Mutating an antibody Fv against a PqqD family chaperone

The target is a lasso peptide biosynthesis PqqD family chaperone from Bacillaceae.

Target sequence: MHSVHNLSVESMINRNLGFFASDMGGEKVLLSIDSGKYYNLGEIGGQIWDLIESKCSVNNLIETLTTEFAIEQDQCEVQVLEFLESLYKEGLIEIHEI

Starting Fv, with heavy chain (HC) and light chain (LC) each numbered sequentially: VH: QVQLQQSGPGLVKPSQTLSLTCTVAGGPILKRGAYWSWIRQPAGKGLEWIGRIDDKGNTNYNPSLKSRVTISVDTSKNQFSLRLSSVTAEDTAVYYCARDTPSFFGNGYSLDVWGKGTTVTVSS VL: AIRMTQSPSSLSASVGDRVTITCQASQDIGDALNWYQQKPGKAPKLLIYVADRLHTGVPSRFSGSGFGTDFTFTISSLQPEDIATYYCQQDYSDPVTFGQGTKLEIK

In silico complex, binder last:
């Protein structure tokens, strides 16, 4: 498991392979093909998962979320970074620094 | 930053309808995930949730008030409103509007932006 | 409706003291618990959401903990500007309900 202490708004992120995604009651659930583990990302987490289908910057993700959802820029940044760090620790995404 | 600006009369006679309006400044009222909520507080007492409305017009009301409450949104004015019918002295309180915003974590909302409040007195 | 019971109803403490307020839900609400500060004559202000997460701009001396039915709000070192009434609030199910409040005074 790689350290996530370098995650910042300038970081680029992408999904790791090996997960099936399903919508269950408006919430996104992932199934690891290799381990059989389930990950419930919830509604907003599911939207984040969809937005990172292609490699993207955390800044672009934040801009999209603040445009679409009723959340302030600074609060969105804090929550997105924390959420992405948790995904990284579980091996769901990769983080690339510039 | 989103700010909430309250307006409406401070004095209402018994049996009439209380009508308050909350204007959203610094952002559009139609955004996903938000509820627009009304809360009241009688002098020296605690907070009572009245109800809320989402961006699609769906409402949830406190059952104790449900028969008398209407919450609505006017997107052209960037406003949401409270109507409380058949008021009595028991409806005297400070009325707050607030934005209810979802967390990315857990399944919950929090009232992260509040209006300054409108003191409403129900008196002859 | 889910009843939220705060303890104590009021307390008096000195600047620098550690202050603890508890909130008990009448049923399991998971982590769907928020804390608000209301200064005299002002609207409530969100401090803590999802039981233990600090709202942006809130000083780090404030913290929350708990899960299920028992929740705790703490001020690690009381400051003069912390005179207020504090409310817990569940958002687990409608109707949304608040605790009765805890009035905090400075000696």
């Amino acid at each position: 498991m790689h350290s996530v202490h370098n995650l910042s708004v300038e970081s680029m992120i992408n999904r790791n392979l090996g997960f099936f995604a399903s919508d269950m009651g408006g919430e996104k659930v992932l199934l690891s093909i290799d381990s059989g583990k389930y990950y419930n990302l919830g509604e907003i987490g599911g939207q984040i998962w969809d937005l990172i289908e292609s490699k993207c910057s955390v800044n672009n993700l934040i801009e999209t979320l603040t445009t679409e959802f009723a959340i302030e820029q600074d609060q969105c940044e804090v929550q997105v970074l924390e959420f992405l760090e948790s995904l990284y620790k579980e091996g769901l995404i990769e983080i690339h620094e510039i | 930053q989103v700010q909430l600006q309250q307006s409406g009369p401070g004095l209402v006679k018994p049996s009439q309808t209380l009508s308050l309006t909350c204007t959203v400044a610094g952002g559009p009222i139609l955004k996903r995930g938000a509820y627009w909520s009304w809360i009241r507080q009688p002098a020296g007492k605690g907070l009572e949730w009245i109800g809320r409305i989402d961006d699609k017009g769906n409402t949830n009301y406190n059952p104790s008030l449900k028969s008398r409450v209407t919450i609505s949104v006017d997107t052209s004015k960037n406003q949401f409103s409270l109507r409380l019918s058949s008021v009595t002295a028991e409806d005297t309180a400070v009325y707050y509007c607030a934005r209810d915003t979802p967390s990315f974590f857990g399944n919950g909302y929090s009232l992260d932006v509040w209006g300054k409040g409108t003191t409403v007195t129900v008196s002859s | 409706a889910i009843r939220m019971t705060q303890s104590p109803s009021s307390l008096s403490a000195s600047v620098g003291d550690r202050v603890t307020i508890t909130c008990q839900a009448s049923q399991d609400i998971g982590d769907a618990l928020n804390w608000y500060q209301q200064k005299p004559g002002k609207a409530p202000k969100l401090l803590i959401y999802v039981a233990d997460r600090l709202h942006t701009g809130v000083p780090s001396r404030f913290s929350g903990s708990g899960f299920g039915t028992d929740f705790t709000f703490t001020i690690s070192s009381l400051q003069p500007e912390d005179i207020a009434t504090y409310y817990c609030q569940q958002d687990y199910s409608d109707p949304v309900t608040f605790g009765q409040g805890t009035k905090l005074e400075i000696k």

Every structure and every verdict on binding here comes from computation rather than experiment.

Problem. What happens with asparagine in place of HC Arg32 and lysine in place of HC Phe105?

Solution. The pair is predicted to weaken binding. The arginine pairs with target Glu68, and the phenylalanine rests against target Glu82 and Phe83. Losing either contact could matter, but the mutant cannot be placed reliably, and the starting design remains the incumbent.

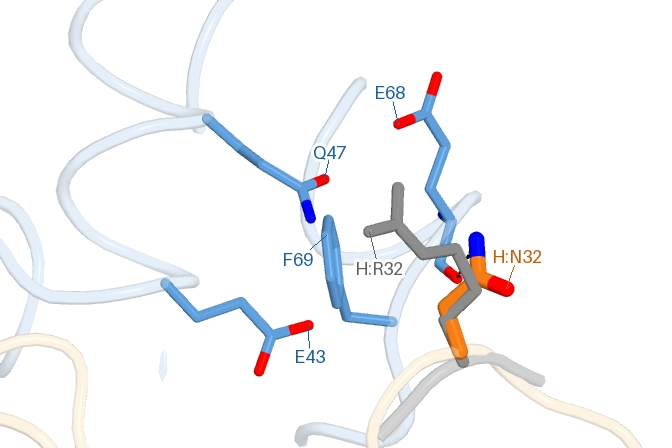
Asparagine (orange) in place of HC Arg32 (gray), with target Glu43, Gln47, Glu68 and Phe69 (blue). The close-ups each come from a single predicted structure, whose polar contacts are dashed; the text follows the consensus of the predictions, so the two can differ.

Problem. What about aspartate in place of framework residue LC Tyr49?

Solution. This is a predicted loss. The tyrosine lies against target Gln79, and a short acid probably substitutes poorly on this acidic surface, though the mutant's geometry is uncertain.

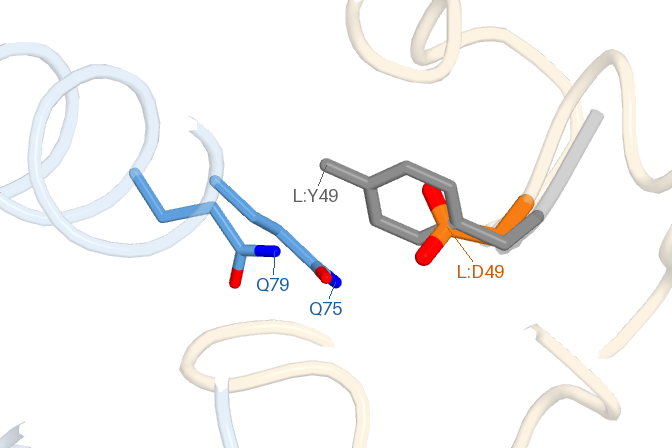
Aspartate in place of LC Tyr49, with target Gln75 and Gln79.

Problem. How does histidine fare in place of HC Asn107, in CDR-H3?

Solution. It is predicted to be tolerated, without benefit. Both residues graze target Glu27, and histidine also brushes target Asn40. The incumbent stays.

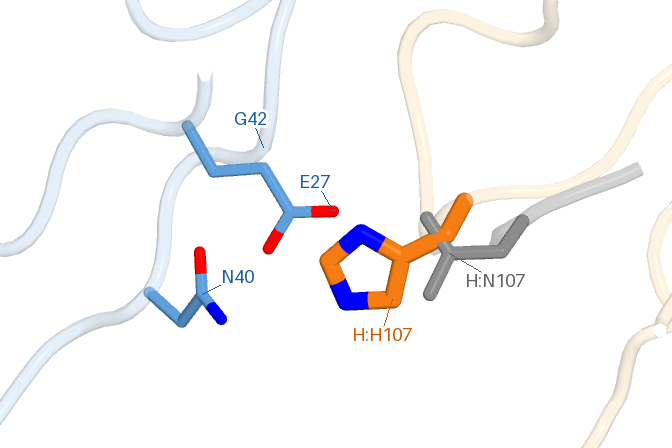
Histidine in place of HC Asn107, with target Glu27, Asn40 and Gly42.

Problem. What follows from leucine in place of HC Pro102 and isoleucine in place of HC Phe104, both in CDR-H3?

Solution. Together they are expected to enhance affinity greatly, and this mutant becomes the incumbent. Leucine keeps proline's contact with target Ile44 and adds Glu43. Isoleucine gives up target Ile48, Leu65 and Ile71 but reaches Phe83, retaining Ile44, Val80 and a backbone hydrogen bond to Gln79. The aliphatic pair may fit these helices better, though neither mutation can be credited alone.

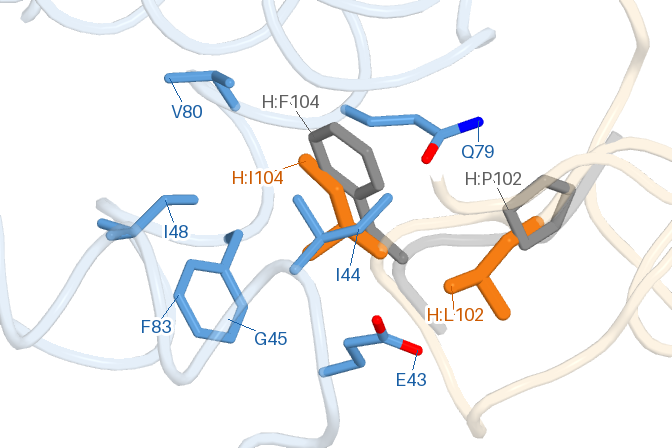
Leucine and isoleucine in place of HC Pro102 and Phe104, with target Glu43, Ile44, Gln79 and Phe83.

Problem. What does tyrosine do in place of HC Arg99, at the base of CDR-H3?

Solution. It is predicted to be very damaging. Arginine forms a salt bridge with target Glu72 and a hydrogen bond to the backbone of Ala70, whereas tyrosine merely leans on Ala70. New hydrogen bonds elsewhere in the loop apparently cannot compensate.

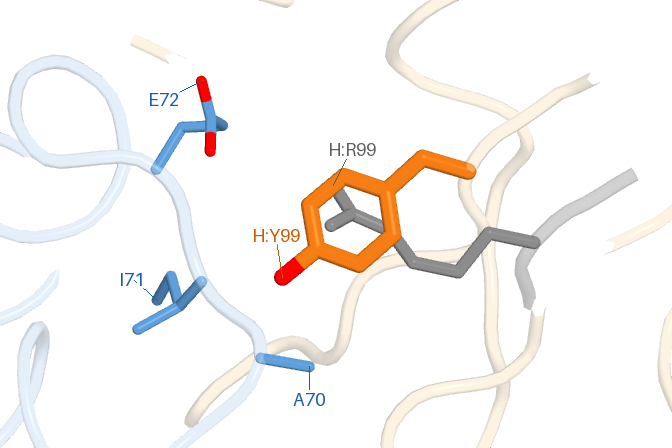
Tyrosine in place of HC Arg99, with target Ala70, Ile71 and Glu72.

Problem. And glycine in place of HC Ser103, further along that loop?

Solution. Glycine is predicted to strengthen binding and is carried forward. Like serine, it only skims target Ile44 and Gln79, now also Ile71, so contacts explain little. Its backbone freedom may help its hydrophobic neighbours settle.

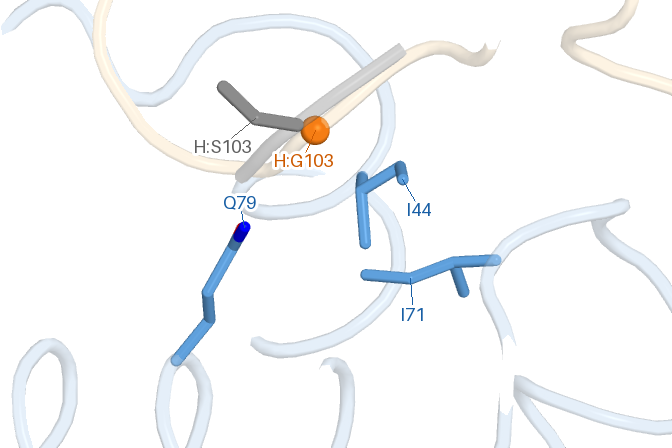
Glycine in place of HC Ser103, with target Ile44, Ile71 and Gln79.

Problem. What comes of isoleucine in place of HC Phe105?

Solution. A predicted gain makes this the incumbent. Isoleucine keeps the ring's contacts with target Gln79, Glu82 and Phe83, and its backbone now hydrogen-bonds to Gln79. HC Ile104 also reaches target Ile48 and Ile71, suggesting that a smaller side chain lets the loop sit closer.

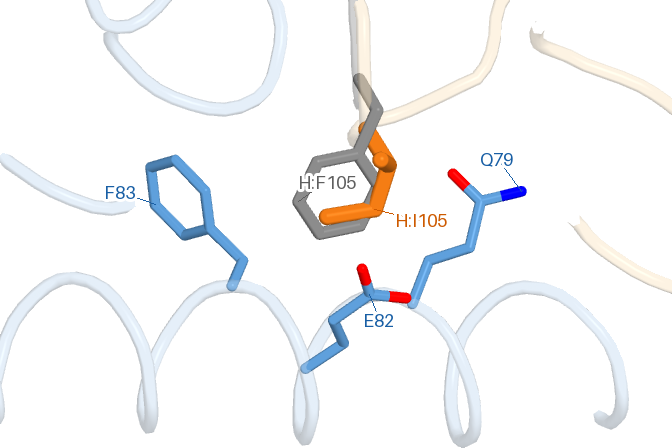
Isoleucine in place of HC Phe105, with target Gln79, Glu82 and Phe83.

Problem. How do arginines fare in place of both HC Gly103 and HC Asn107?

Solution. They are expected to reduce affinity. HC Arg103 hardly meets the target, while HC Arg107 lies against target Asn40 and Gly42 but lacks asparagine's hydrogen bonds to Glu27 and the Glu43 backbone. Neither finds a salt bridge, so positive charge alone seems insufficient.

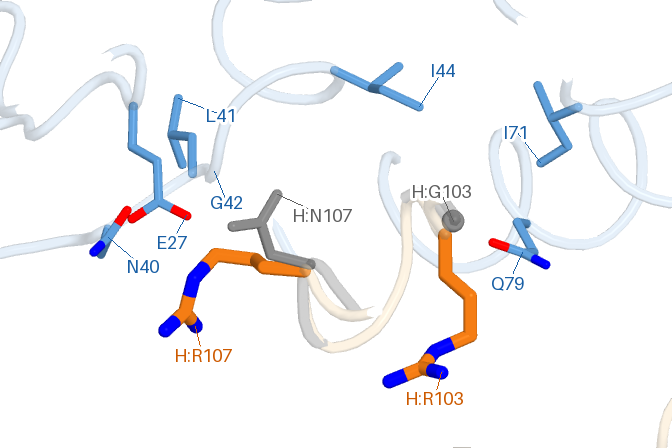
Arginines in place of HC Gly103 and Asn107, with target Glu27, Asn40, Gly42, Ile44 and Gln79.

Problem. What about tryptophan in place of HC Ile104?

Solution. The predicted loss is large. Isoleucine nestles among target Ile44, Ile48, Ile71, Val80 and Phe83. Tryptophan is probably too bulky for this pocket, although no dependable structure of the mutant complex emerges to confirm it.

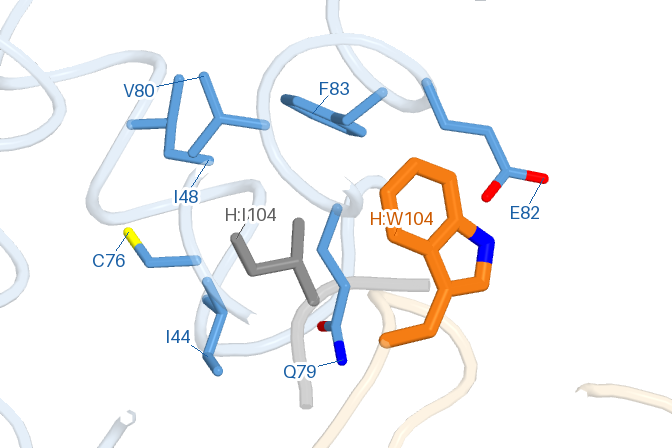
Tryptophan in place of HC Ile104, with target Ile44, Ile48, Val80 and Phe83.

Problem. What is the effect of glutamate in place of HC Lys56, in CDR-H2?

Solution. Predicted binding is essentially unchanged, and the incumbent stands. Neither residue keeps in contact with the target, which probably explains why reversing the charge matters so little.

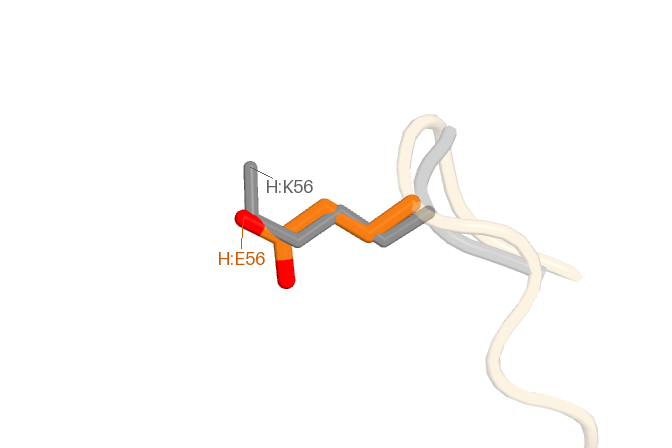
Glutamate in place of HC Lys56, with no target residue near enough to show.

Problem. What happens with arginine in place of HC Leu102 and histidine in place of LC Tyr49?

Solution. This mutant is predicted to weaken binding sharply. Arginine gains a salt bridge to target Glu43 but loses leucine's contact with Ile44. Histidine only brushes target Gln79, where the incumbent's tyrosine hydrogen-bonds to both Gln75 and Gln79. The new charge pair apparently cannot repay the combined losses.

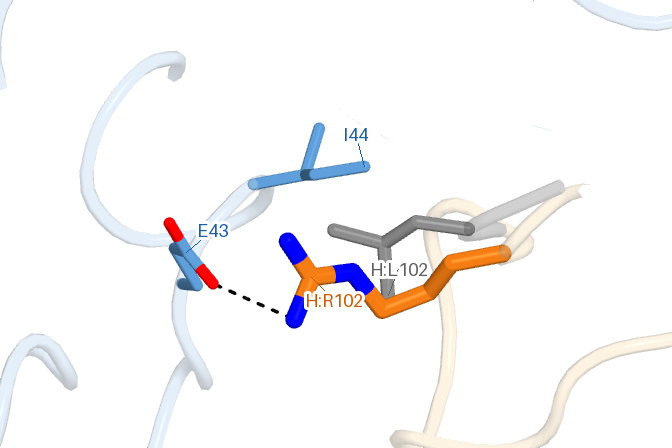
Arginine in place of HC Leu102, with target Glu43 and Ile44.

Problem. How does lysine do in place of HC Arg32, in CDR-H1?

Solution. It is predicted to be tolerated, leaving the incumbent in place. Lysine preserves the salt bridge to target Glu68, the contact with Phe69 and the backbone hydrogen bonds with Glu68 and Ala70. The incumbent's additional bridge to target Glu43 disappears, so it seems dispensable.

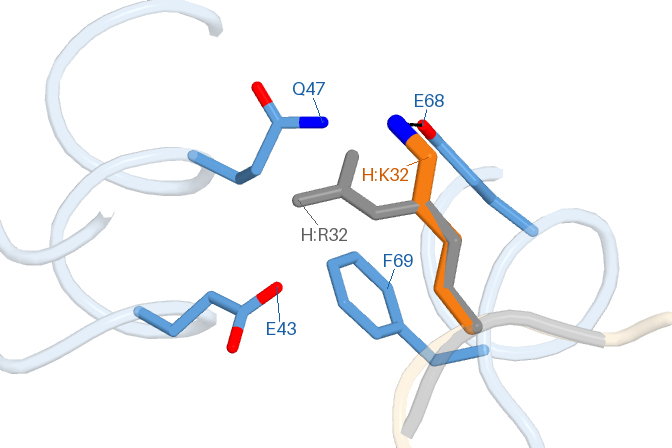
Lysine in place of HC Arg32, with target Glu43, Glu68 and Phe69.

Problem. What do phenylalanines bring in place of HC Ile104 and of LC Arg53, in CDR-L2?

Solution. They bring a large predicted loss. HC Phe104 reaches target Leu65 and Cys76 but leaves Phe83, and HC Ile105 loses its hold on target Gln79. LC Phe53 cannot form arginine's salt bridge with target Glu82. Either mutation could be responsible.

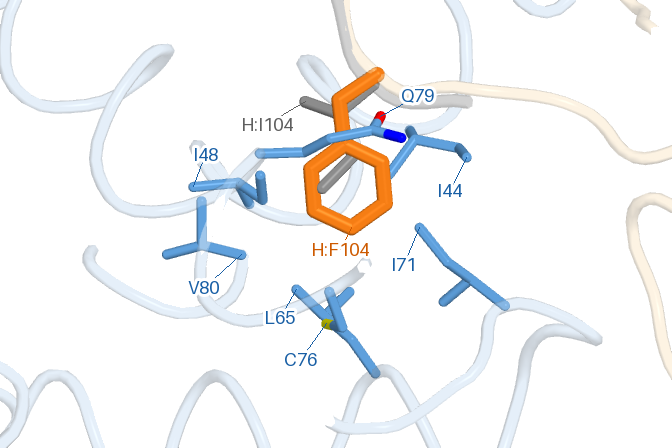
Phenylalanine in place of HC Ile104, with target Ile44, Leu65, Cys76 and Gln79.

Problem. And valine in place of HC Gly33, in CDR-H1?

Solution. Valine is expected to reduce affinity greatly. Glycine sits lightly by target Phe69 and Ala70, while valine presses against Glu43 and Phe69. HC Arg99 loses its hydrogen bond to target Ala70, and HC Thr101 its contact with target Ile71, suggesting that the added bulk displaces CDR-H3.

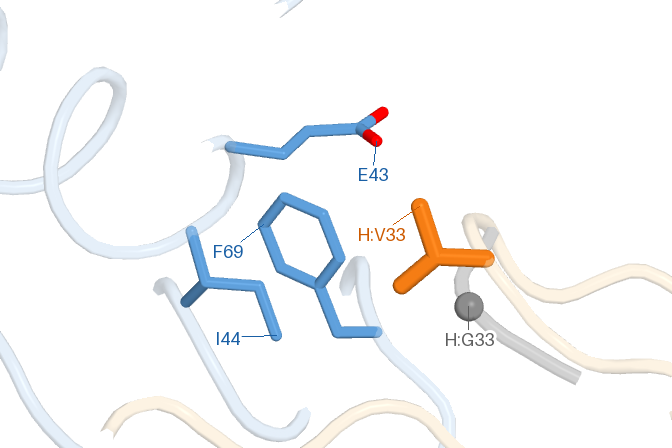
Valine in place of HC Gly33, with target Glu43, Ile44 and Phe69.

Problem. What follows from lysine in place of HC Gly33 and valine in place of HC Gly103?

Solution. The combination is predicted to be severely damaging. Lysine forms a salt bridge with target Glu43 and meets Ile44 and Phe69, while valine scarcely reaches Gln79. HC Arg32 and HC Arg99 both lose their hydrogen bonds to target Ala70, again suggesting crowding, though the mutations are not separated.

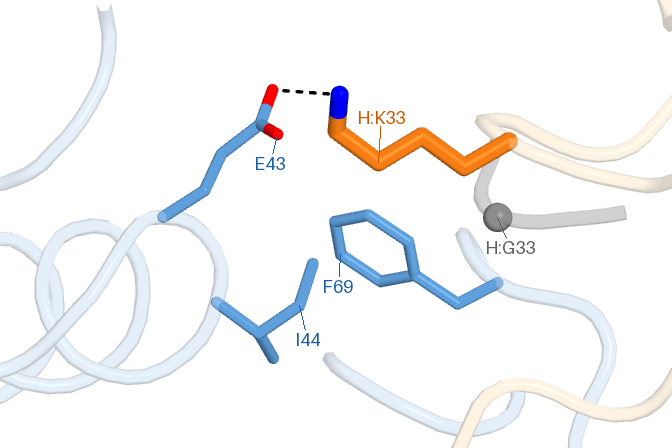
Lysine in place of HC Gly33, with target Glu43, Ile44 and Phe69.

Problem. What about leucine in place of HC Gly33 and asparagine in place of LC Arg53?

Solution. These are predicted to weaken binding greatly. Leucine rests on target Phe69, and the same hydrogen bonds to Ala70 vanish. Asparagine also forfeits the salt bridge with target Glu82, so both mutations may contribute.

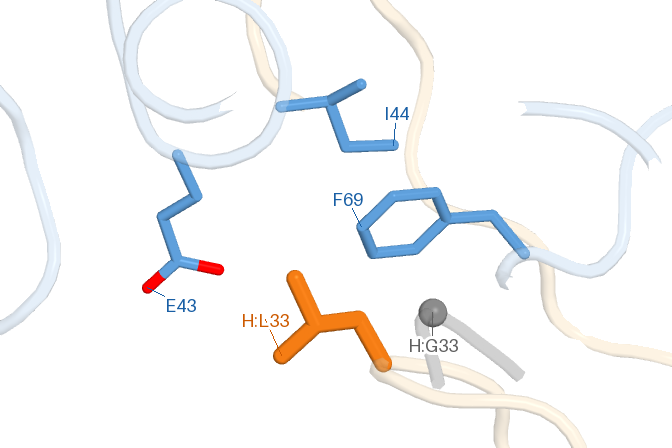
Leucine in place of HC Gly33, with target Glu43, Ile44 and Phe69.

Problem. What does glycine do in place of HC Arg99?

Solution. It gives a large predicted loss. The mutant's position on the target is uncertain, but glycine has no side chain to reach target Glu72 or Ala70. As with tyrosine, the missing charge and hydrogen bond are a likely cause.

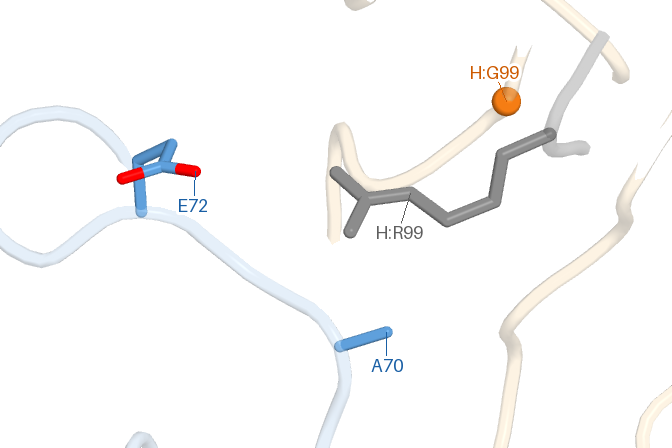
Glycine in place of HC Arg99, with target Ala70 and Glu72.

The best design overall carries HC Leu102, Gly103, Ile104 and Ile105. Its interface is modelled with confidence, and it is predicted to bind far more strongly than the starting Fv.

Final sequence: VH: QVQLQQSGPGLVKPSQTLSLTCTVAGGPILKRGAYWSWIRQPAGKGLEWIGRIDDKGNTNYNPSLKSRVTISVDTSKNQFSLRLSSVTAEDTAVYYCARDTLGIIGNGYSLDVWGKGTTVTVSS VL: AIRMTQSPSSLSASVGDRVTITCQASQDIGDALNWYQQKPGKAPKLLIYVADRLHTGVPSRFSGSGFGTDFTFTISSLQPEDIATYYCQQDYSDPVTFGQGTKLEIK

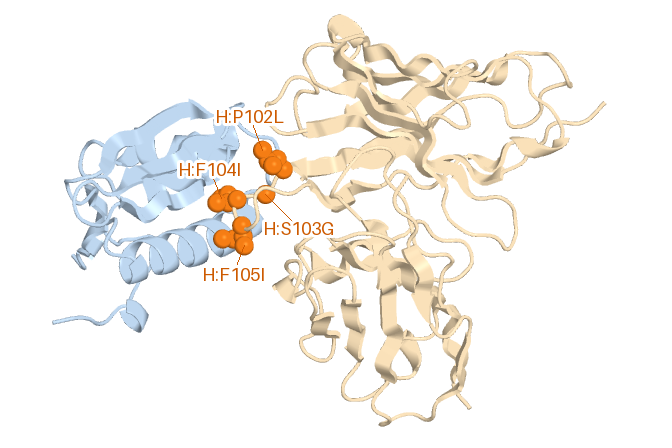
The final complex, with the target pale blue, the binder pale orange and the mutated side chains as orange spheres.

What, then, does this target want? The predictions favor a compact aliphatic CDR-H3 tip: HC Leu102 against target Ile44, HC Ile104 in the hydrophobic pocket and HC Ile105 beside target Phe83, with glycine at HC 103 and backbone hydrogen bonds to target Gln79.

Around that core, they favor well-placed positive charges: HC Arg99 for target Glu72, arginine or lysine at HC 32 for target Glu68, and probably LC Arg53, never mutated alone, for target Glu82. They also favor keeping LC Tyr49 beside target Gln75 and Gln79. They argue against tryptophan at HC 104, an acid at LC 49, and added bulk at HC Gly33, where new contacts come at the expense of hydrogen bonding to the backbone of target Ala70.